# Tuning an antibody Fv against a bacterial T/G mismatch-specific endonuclease

Target endonuclease: MQNVLSKNNKAEILIRKSIFRLGIRYRLHDNRLPGCPDIVIPKHKTVIFINGCLWHGHNCKRGAIPKTNIKYWTEKIKRNKERDFENIMDLFLLNWRVITIWECSFRGLGKDNINILASECYRFLISGERYLELDSSFKSLIYKAKSP

Starting Fv: VH: DVQLQESGPSLVKPSQTLSLTCSVTGDSFTKKSWSWIRKFPGNRLEYMGYVRNSRLTGYNPSLKSRISITRDTSKNQYYLDLNSVTTEDTATYYCANFHVSYWGQGTLVTVSA VL: DIVLTQSPATLSVTPGNSVSLSCRASQSVSFFLHWYQQKSHESPRLLIKYADELHSGIPSRFRGRGRGTRFRLSINSVETEDFGMYFCQQLFVLPYTFGGGTKLEIK

Computed backbone of the complex, before any changes:
């Protein structure tokens, strides 16, 4: 748990720095919005959630339920997924756009590769799109784009 | 198990207010959000709206001037009020959770003079 | 409003054969789409949530797929208990509209 929280905090900081470097002003952890989004960008009516894959039940390798205490984890993750979905729907109702950044999209990325992830967030911000989800498939695109 | 039970009148006259109650058992009512859905004759389903645990509501825009969805945590109930009904509001009314993963049994409401 | 168009309107099938039902959205709903079954005199039953996630207690012969504007519900080896109405619903933009339904009937 401690290592997971530390890595998410480090990646969150790098993502925020890259967003700021692109000229985008943001607020942190606005508890007045559904789900208390990690990053809030009022100018673009956009919020960003940075989700751990296990805790939020992502269907990737990192989201696999631990074999120990499986009943506890299954019930906890089910409740978290339901809450996440409700918060996104309410944000849409309040005319907010939503970016979900899954841990599997940025884990193991260095500073330069996180800049590419932040650039995709910027593309979304200047688009008319309503929802963006970044997961391991996006990480694969980063590696392909950097190949000679 | 979650159980949702609709209750209210089966017959309502035009221009009156249709009022229904949904009673929820077997779930944590206070922390959850709840929906109303109706099915018209001819198998057309219409999402009517929801009320969240925060009491934030979301309504179908076609009903926004006529609909009110409220909740009473002390009774584990939430309510539908639909004003100024016409015969076109004749439908089976369902309560459901916010995710629309469980449905009540439904109650037929006929609007007729 | 987002219009969901289901096709075909009626699908006749012999038990044991497989079928695929279509739901097309007038604009992207990402993965926010559910599938329901409703038999005569019963309430709708959730089959598939979020485009491809099988709901608890639903037989594995049901499978959903799709994203954006095009979605399909597959039933592998249809059983006699599967006959009835099938609806899709989008939960992306309020009102969370439903499709007009597909009737699955015995051939």
């Amino acid at each position: 748990m401690q290592n997971v929280l530390s890595k998410n905090n480090k990646a969150e900081i790098l993502i925020r720095k890259s967003i700021f470097r692109l000229g985008i002003r943001y607020r942190l952890h606005d508890n007045r919005l559904p789900g208390c989004p990690d990053i809030v960008i009022p100018k673009h009516k956009t919020v960003i959630f940075i989700n751990g894959c296990l805790w939020h039940g992502h269907n990737c390798k990192r989201g696999a339920i631990p074999k120990t205490n499986i009943k506890y984890w299954t019930e906890k993750i089910k409740r978290n997924k339901e809450r996440d979905f409700e918060n996104i729907m309410d944000l849409f109702l309040l005319n907010w756009r939503v970016i979900t950044i899954w841990e599997c999209s940025f884990r193991g990325l260095g500073k330069d590769n996180i800049n590419i992830l932040a650039s995709e967030c910027y593309r979304f911000l200047i688009s008319g799109e309503r929802y963006l989800e970044l997961d391991s498939s996006f990480k694969s695109l980063i590696y392909k784009a950097k190949s000679p | 198990d979650v159980q949702l039970q609709e209750s209210g009148p089966s017959l309502v006259k035009p221009s009156q207010t249709l009022s229904l109650t949904c009673s929820v058992t077997g779930d944590s009512f206070t922390k959850k959000s709840w929906s109303w859905i109706r099915k018209f004759p001819g198998n057309r389903l219409e999402y009517m709206g929801y009320v969240r645990n925060s009491r934030l509501t979301g309504y179908n825009p076609s009903l926004k001037s006529r609909i009110s969805i409220t909740r009473d945590t002390s009774k584990n109930q939430y309510y539908l009020d639909l004003n100024s009904v016409t015969t076109e509001d004749t439908a089976t009314y369902y309560c459901a959770n916010f995710h629309v993963s469980y449905w009540g049994q439904g109650t037929l409401v006929t609007v007729s003079a | 409003d987002i219009v969901l168009t289901q096709s075909p309107a009626t699908l006749s099938v012999t038990p044991g054969n497989s079928v695929s039902l279509s739901c097309r959205a007038s604009q992207s709903v990402s993965f926010f789409l559910h599938w329901y079954q409703q038999k005569s005199h019963e309430s709708p039953r959730l089959l598939i949530k979020y485009a491809d996630e099988l709901h608890s207690g639903i037989p594995s012969r049901f499978r959903g797929r799709g994203r954006g504007t095009r979605f399909r519900l597959s039933i592998n080896s249809v059983e006699t208990e599967d006959f009835g109405m099938y609806f899709c619903q989008q939960l992306f933009v309020l009102p969370y509209t439903f499709g007009g339904g597909t009737k699955l009937e015995i051939k």

The site centres on a helical face, where hydrophobic Phe85, Ile88, Met89, Phe92 and Leu93 lie beside charged Lys81, Glu82, Glu86 and Asp90. Arg130 and Tyr131 sit nearby.

H: and L: mark the antibody's heavy and light chains, each numbered sequentially; unprefixed residues are the target's. Each step is compared with the baseline, the best design so far. All structures and outcomes here are computed predictions, not laboratory measurements.

## Step 1

Q: What does L:L91N do to predicted affinity?

A: It lowers it. In CDR-L3, L:Leu91 packs on Phe85 and Met89, whereas Asn keeps only Met89. Its polar amide may fit poorly between these greasy side chains. Leu stays.

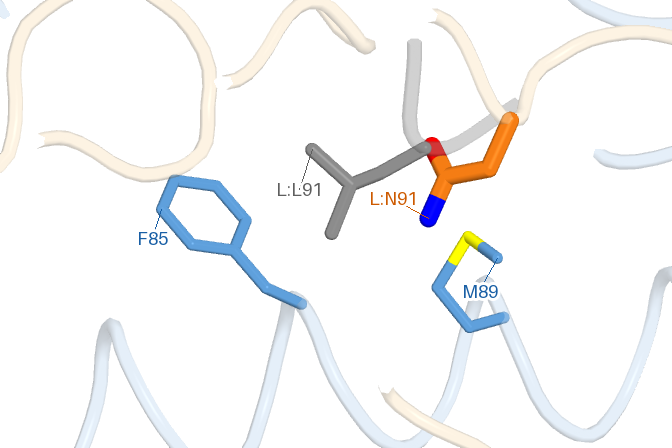
L:L91N beside Phe85 and Met89, with the old side chain gray, the new one orange and target residues blue. In every panel, a dashed line is a polar contact in that particular model; only those that persist from model to model count as bonds in the text.

## Step 2

Q: Should L:V93Y go into the affinity-maturation round?

A: Yes; it is predicted to boost binding. L:Val93 in CDR-L3 only grazes Arg130, while Tyr packs against it, plausibly because a broad ring suits arginine's long, flat-tipped side chain. The gain comes despite H:Arg52 losing its salt bridge to Asp90. This becomes the baseline.

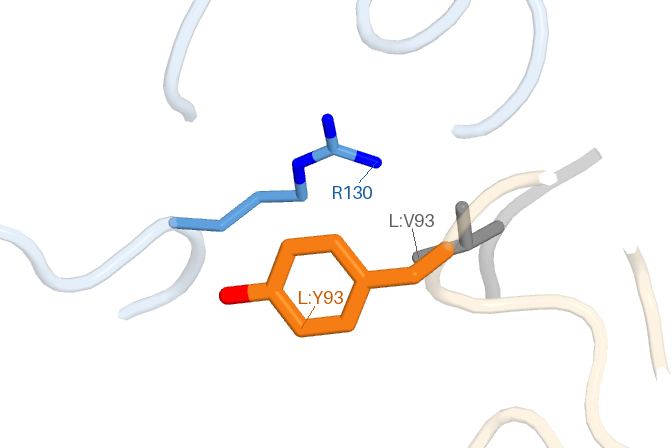
L:V93Y beside Arg130.

## Step 3

Q: Is H:R52Y + H:V100R predicted to bind more poorly than the baseline?

A: No, better. In CDR-H2, H:Arg52 rests on Leu93, while Tyr covers Asp90, Leu93 and Leu94. Neither Val nor Arg at H:100, in CDR-H3, makes steady contact here. The ring's wider packing is a plausible cause, but neither mutation is tested alone. Both carry forward.

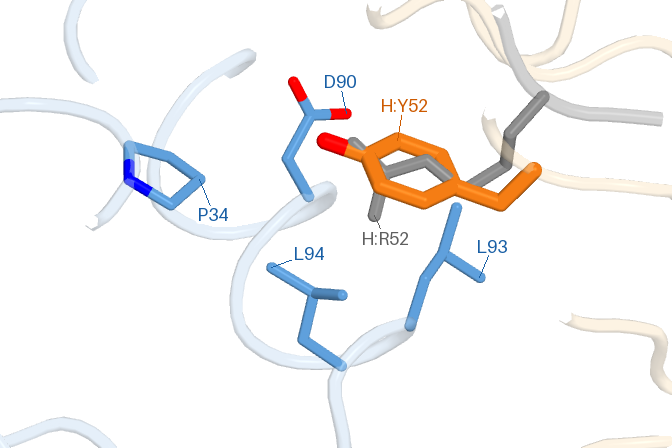
H:R52Y with Pro34, Asp90, Leu93 and Leu94.

## Step 4

Q: What is the predicted verdict on L:F32L: tighter, looser or the same?

A: Much looser. L:Phe32 in CDR-L1 lies against Ile88, Met89, Phe92 and Tyr131; with Leu, no reliable pose emerges. Leu is still hydrophobic, so the ring's size and flat shape probably matter. Phe stays.

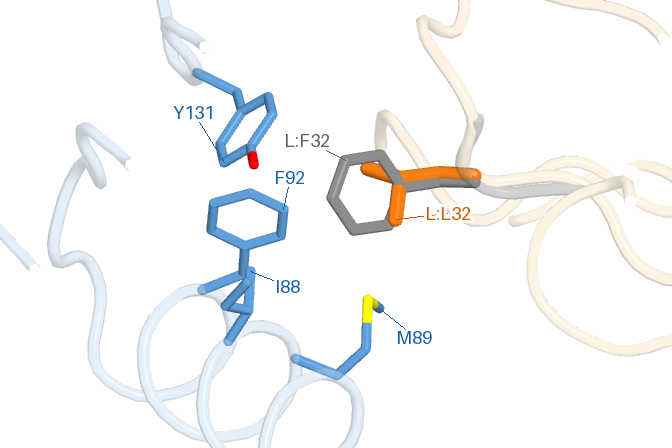
L:F32L overlaid on the baseline pose, with Ile88, Met89, Phe92 and Tyr131.

## Step 5

Q: What does H:Y50L + L:F31L + L:F32L do to modelled affinity?

A: It lowers it sharply, leaving the pose uncertain. Three rings go: H:Tyr50 on Leu93, L:Phe31 on Phe85 and Tyr131, and L:Phe32 in its hydrophobic patch. L:F32L alone suffices for such a drop, so the other two cannot be judged. The baseline stands.

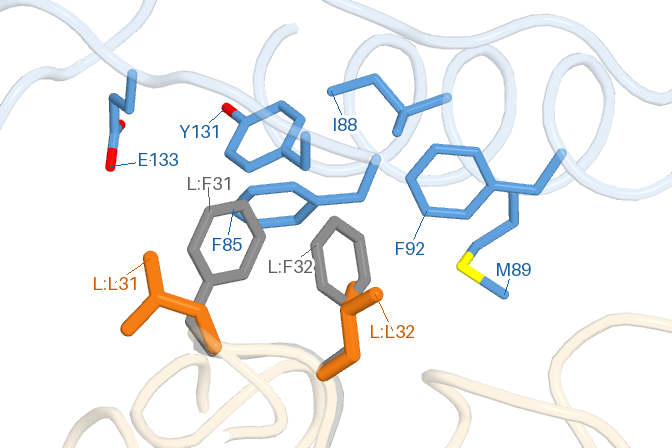
L:F31L and L:F32L overlaid on the baseline pose, near Phe85, Phe92 and Tyr131.

## Step 6

Q: Should H:S33V + L:F31W go into affinity maturation?

A: Optional; predicted binding is about unchanged. In CDR-H1, Val packs on Leu93, which Ser only brushes. In CDR-L1, Trp keeps Phe's contacts with Phe85 and Tyr131, reaches Ile88 and hydrogen-bonds to Tyr131. Losses elsewhere, including H:Tyr52 on Leu93, may offset these gains. Neither is kept.

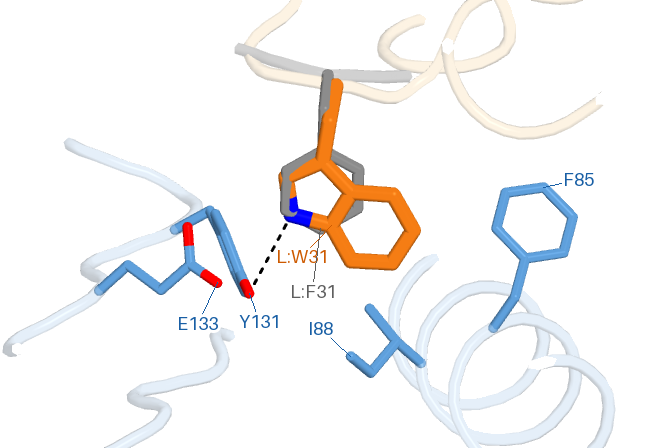
L:F31W with Phe85, Ile88, Tyr131 and Glu133.

## Step 7

Q: Is H:H99D + L:E53T + L:F92L a poorer binder in the model?

A: No, about equivalent. Asp in CDR-H3 gives up H:His99's packing on Glu86 and Met89. Thr in CDR-L2 loses the Lys81 salt bridge and hardly reaches Phe85. L:Leu92 in CDR-L3 loses packing on Arg130 and Tyr131 but retains Phe92 and the backbone hydrogen bond to Arg130. The contacts do not explain why these losses cost so little. The baseline stands.

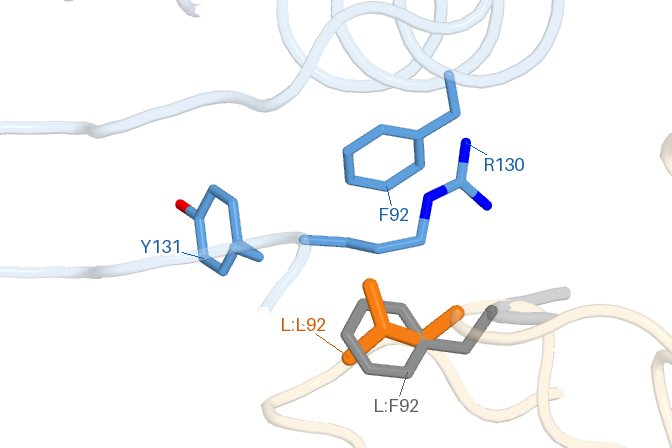
L:F92L with Phe92, Arg130 and Tyr131.

## Step 8

Q: Is L:F32D + L:E53D + L:F92L predicted to bind tighter, looser or the same?

A: Far looser, with no dependable pose. L:F92L is tolerated in step 7, as is losing the Lys81 salt bridge. Suspicion therefore falls on L:Asp32, which puts a charge where a ring meets hydrophobic surface, though this step does not isolate it. None is kept.

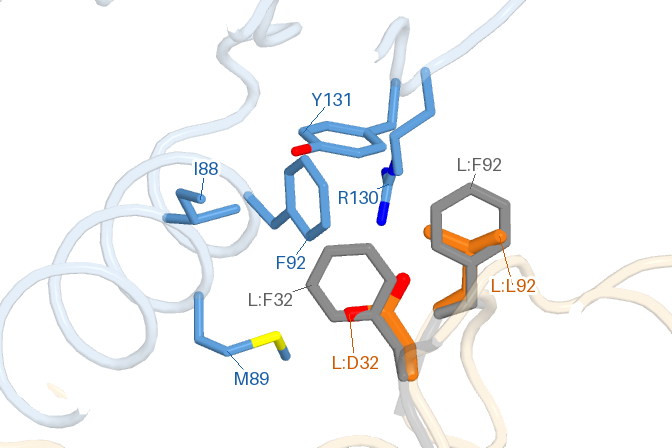
L:F32D and L:F92L overlaid on the baseline pose, near Met89, Phe92, Arg130 and Tyr131.

## Step 9

Q: What does L:E53Q do to computed affinity?

A: It leaves it about unchanged. Neutral Gln keeps the packing on Phe85 but drops the Lys81 salt bridge. That bridge apparently adds little, perhaps because water competes for both charges. Glu stays.

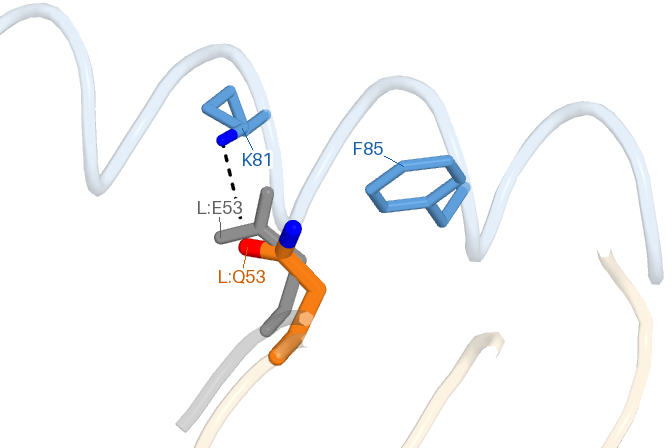
L:E53Q with Lys81 and Phe85.

## Step 10

Q: Should H:H99S + L:L91S + L:F92L go into affinity maturation?

A: Yes; the model predicts stronger binding. H:Ser99 keeps Glu86 and trades His's Met89 contact for a hydrogen bond to Asp90. L:Ser91 touches Met89, as Leu does. L:Leu92 gives up Tyr131 but holds Phe92 and Arg130.

Elsewhere, H:Ser33 also hydrogen-bonds to Asp90, H:Lys31 bonds to the Asn31 backbone and H:Tyr47 meets Leu93, while H:Tyr52 leaves Asp90 and Leu93. Smaller side chains may let the Fv settle differently, with hydroxyls satisfying Asp90's carboxylate. No single mutation can be credited, and all three join the baseline.

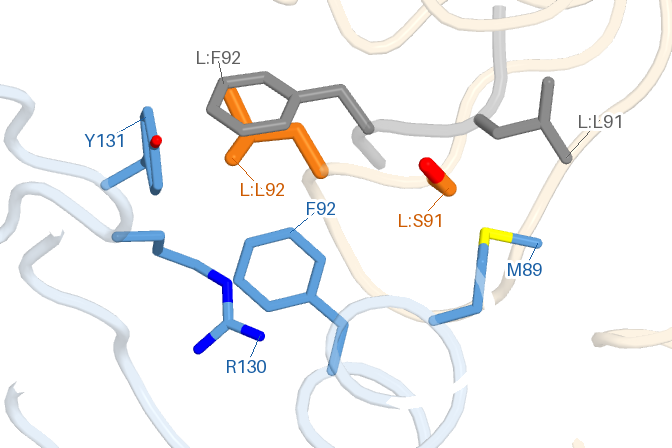
L:L91S and L:F92L with Met89, Phe92, Arg130 and Tyr131.

## Step 11

Q: Is H:L56N + H:S101D expected to bind more poorly?

A: No, about equally. Leu and Asn at H:56 in CDR-H2 both just skim Leu94, and neither Ser nor Asp at H:101 in CDR-H3 holds a steady contact. H:Tyr52 gains a hydrogen bond to the Arg32 backbone without evident benefit. Neither mutation is kept.

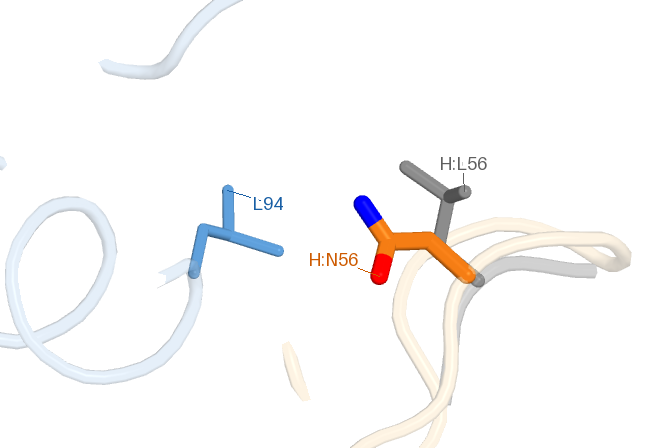
H:L56N beside Leu94.

## Step 12

Q: What is the computed verdict on H:S33P + H:S101D + L:L94V?

A: About the same. Pro replaces H:Ser33's hydrogen bond to Asp90 with packing on Asp90 and Leu93, possibly an even trade. H:Asp101 still has no steady partner, and Val at L:94 in CDR-L3 meets Leu93 and Asn95 as Leu does. The baseline stands.

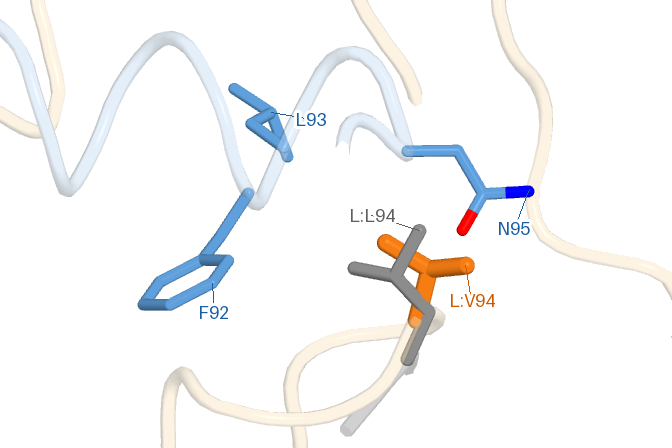
L:L94V with Phe92, Leu93 and Asn95.

## Step 13

Q: What does H:L56N alone do to predicted affinity?

A: Essentially nothing. Both side chains lie at the fringe of Leu94, probably burying too little surface for polarity to matter. Leu stays.

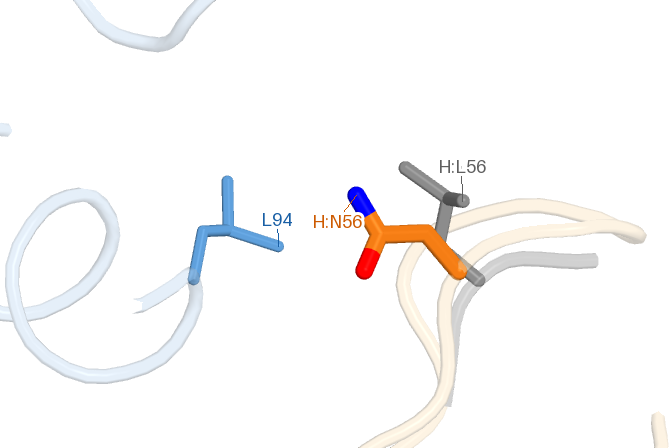
H:L56N beside Leu94.

## Step 14

Q: Should H:Y52I + L:F32W + L:Y96D go into affinity maturation?

A: No; it is predicted to undermine binding severely, and no credible pose forms. In the baseline, H:Tyr52 covers Pro34 and Leu94, and L:Phe32 meets Phe92 and Tyr131. L:Tyr96 in CDR-L3 packs on Met89, Phe92 and Leu93 and hydrogen-bonds to the Met89 backbone. Ile loses a ring, Trp may crowd its site and Asp brings charge to a greasy surface. Any could be responsible, and none is kept.

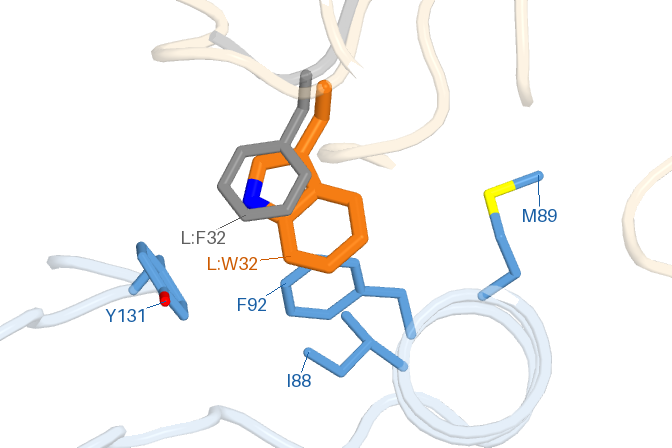
L:F32W overlaid on the baseline pose, with Ile88, Met89, Phe92 and Tyr131.

## Step 15

Q: Is L:L94V alone predicted to be a poorer binder?

A: No, an equivalent one. Val preserves the packing on Leu93 and Asn95, so a shorter hydrophobic side chain seems sufficient. The hydrogen bond to the Leu93 backbone passes from H:Tyr50 to L:Tyr96. Leu stays.

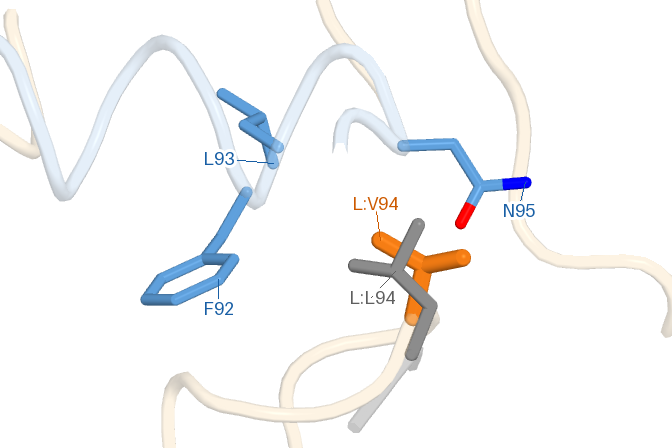
L:L94V with Phe92, Leu93 and Asn95.

## Step 16

Q: Is L:F32L + L:Y50M + L:Y93F modelled as tighter, looser or the same?

A: Much looser. Yet each keeps its predecessor's partners: L:Leu32 meets Phe92 and Tyr131, L:Met50 in CDR-L2 meets Phe85, and L:Phe93 meets Arg130. L:Leu46 leaves Phe85 and the Lys81 salt bridge breaks, but the contacts hardly explain so large a fall. Step 4 makes L:F32L the leading suspect. The baseline stands.

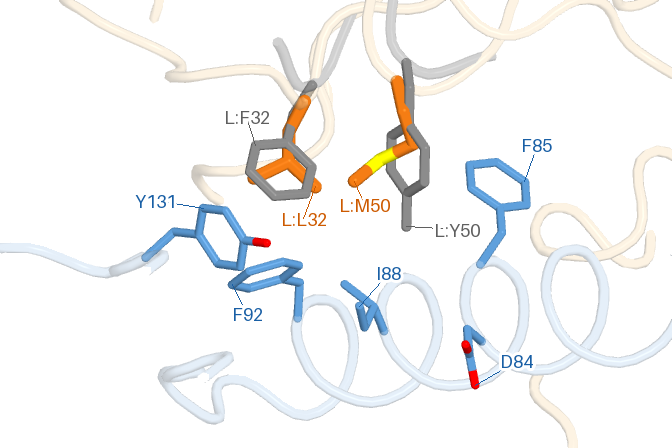
L:F32L and L:Y50M near Phe85, Phe92 and Tyr131.

## The resulting design

The best design comes from step 10 and carries H:R52Y + H:H99S + H:V100R + L:L91S + L:F92L + L:V93Y. It is predicted to bind far better than the start, with a confidently modelled interface.

Final Fv: VH: DVQLQESGPSLVKPSQTLSLTCSVTGDSFTKKSWSWIRKFPGNRLEYMGYVYNSRLTGYNPSLKSRISITRDTSKNQYYLDLNSVTTEDTATYYCANFSRSYWGQGTLVTVSA VL: DIVLTQSPATLSVTPGNSVSLSCRASQSVSFFLHWYQQKSHESPRLLIKYADELHSGIPSRFRGRGRGTRFRLSINSVETEDFGMYFCQQSLYLPYTFGGGTKLEIK

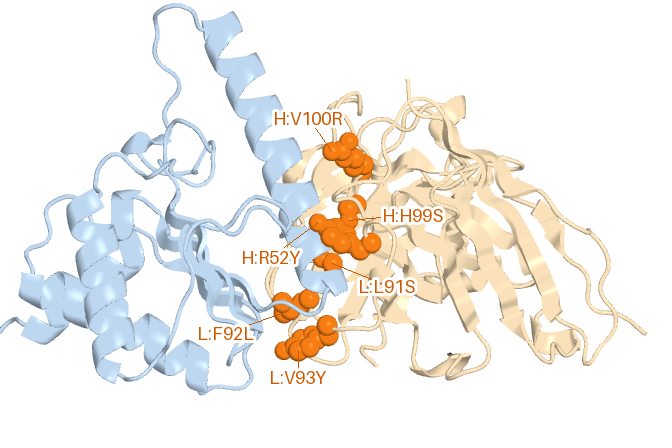
The final complex, with the target pale blue, the binder pale orange and side chains that differ from the start as orange spheres.

## What this target wants

The predictions favor aromatic cover for the hydrophobic face. The clearest case is L:Phe32 against Phe92 and Tyr131. Tyr at L:93, against Arg130, is the only gain traced to one mutation. The final model also places L:Tyr96 on Met89, Phe92 and Leu93, L:Tyr50 on Phe85, and H:Tyr50 and H:Tyr52 around Leu94, though their separate contributions are untested.

The acidic residues take polar partners: H:Ser33 and H:Ser99 hydrogen-bond to Asp90, and H:Arg100 ends up in a salt bridge with Glu86. Ser at L:91 and Leu at L:92 are favored together with H:Ser99. There is latitude for Gln at L:53, Asn at H:56 and Val at L:94.

The predictions argue against Asn at L:91 and, above all, against replacing L:Phe32: every variant that does so is expected to bind far worse.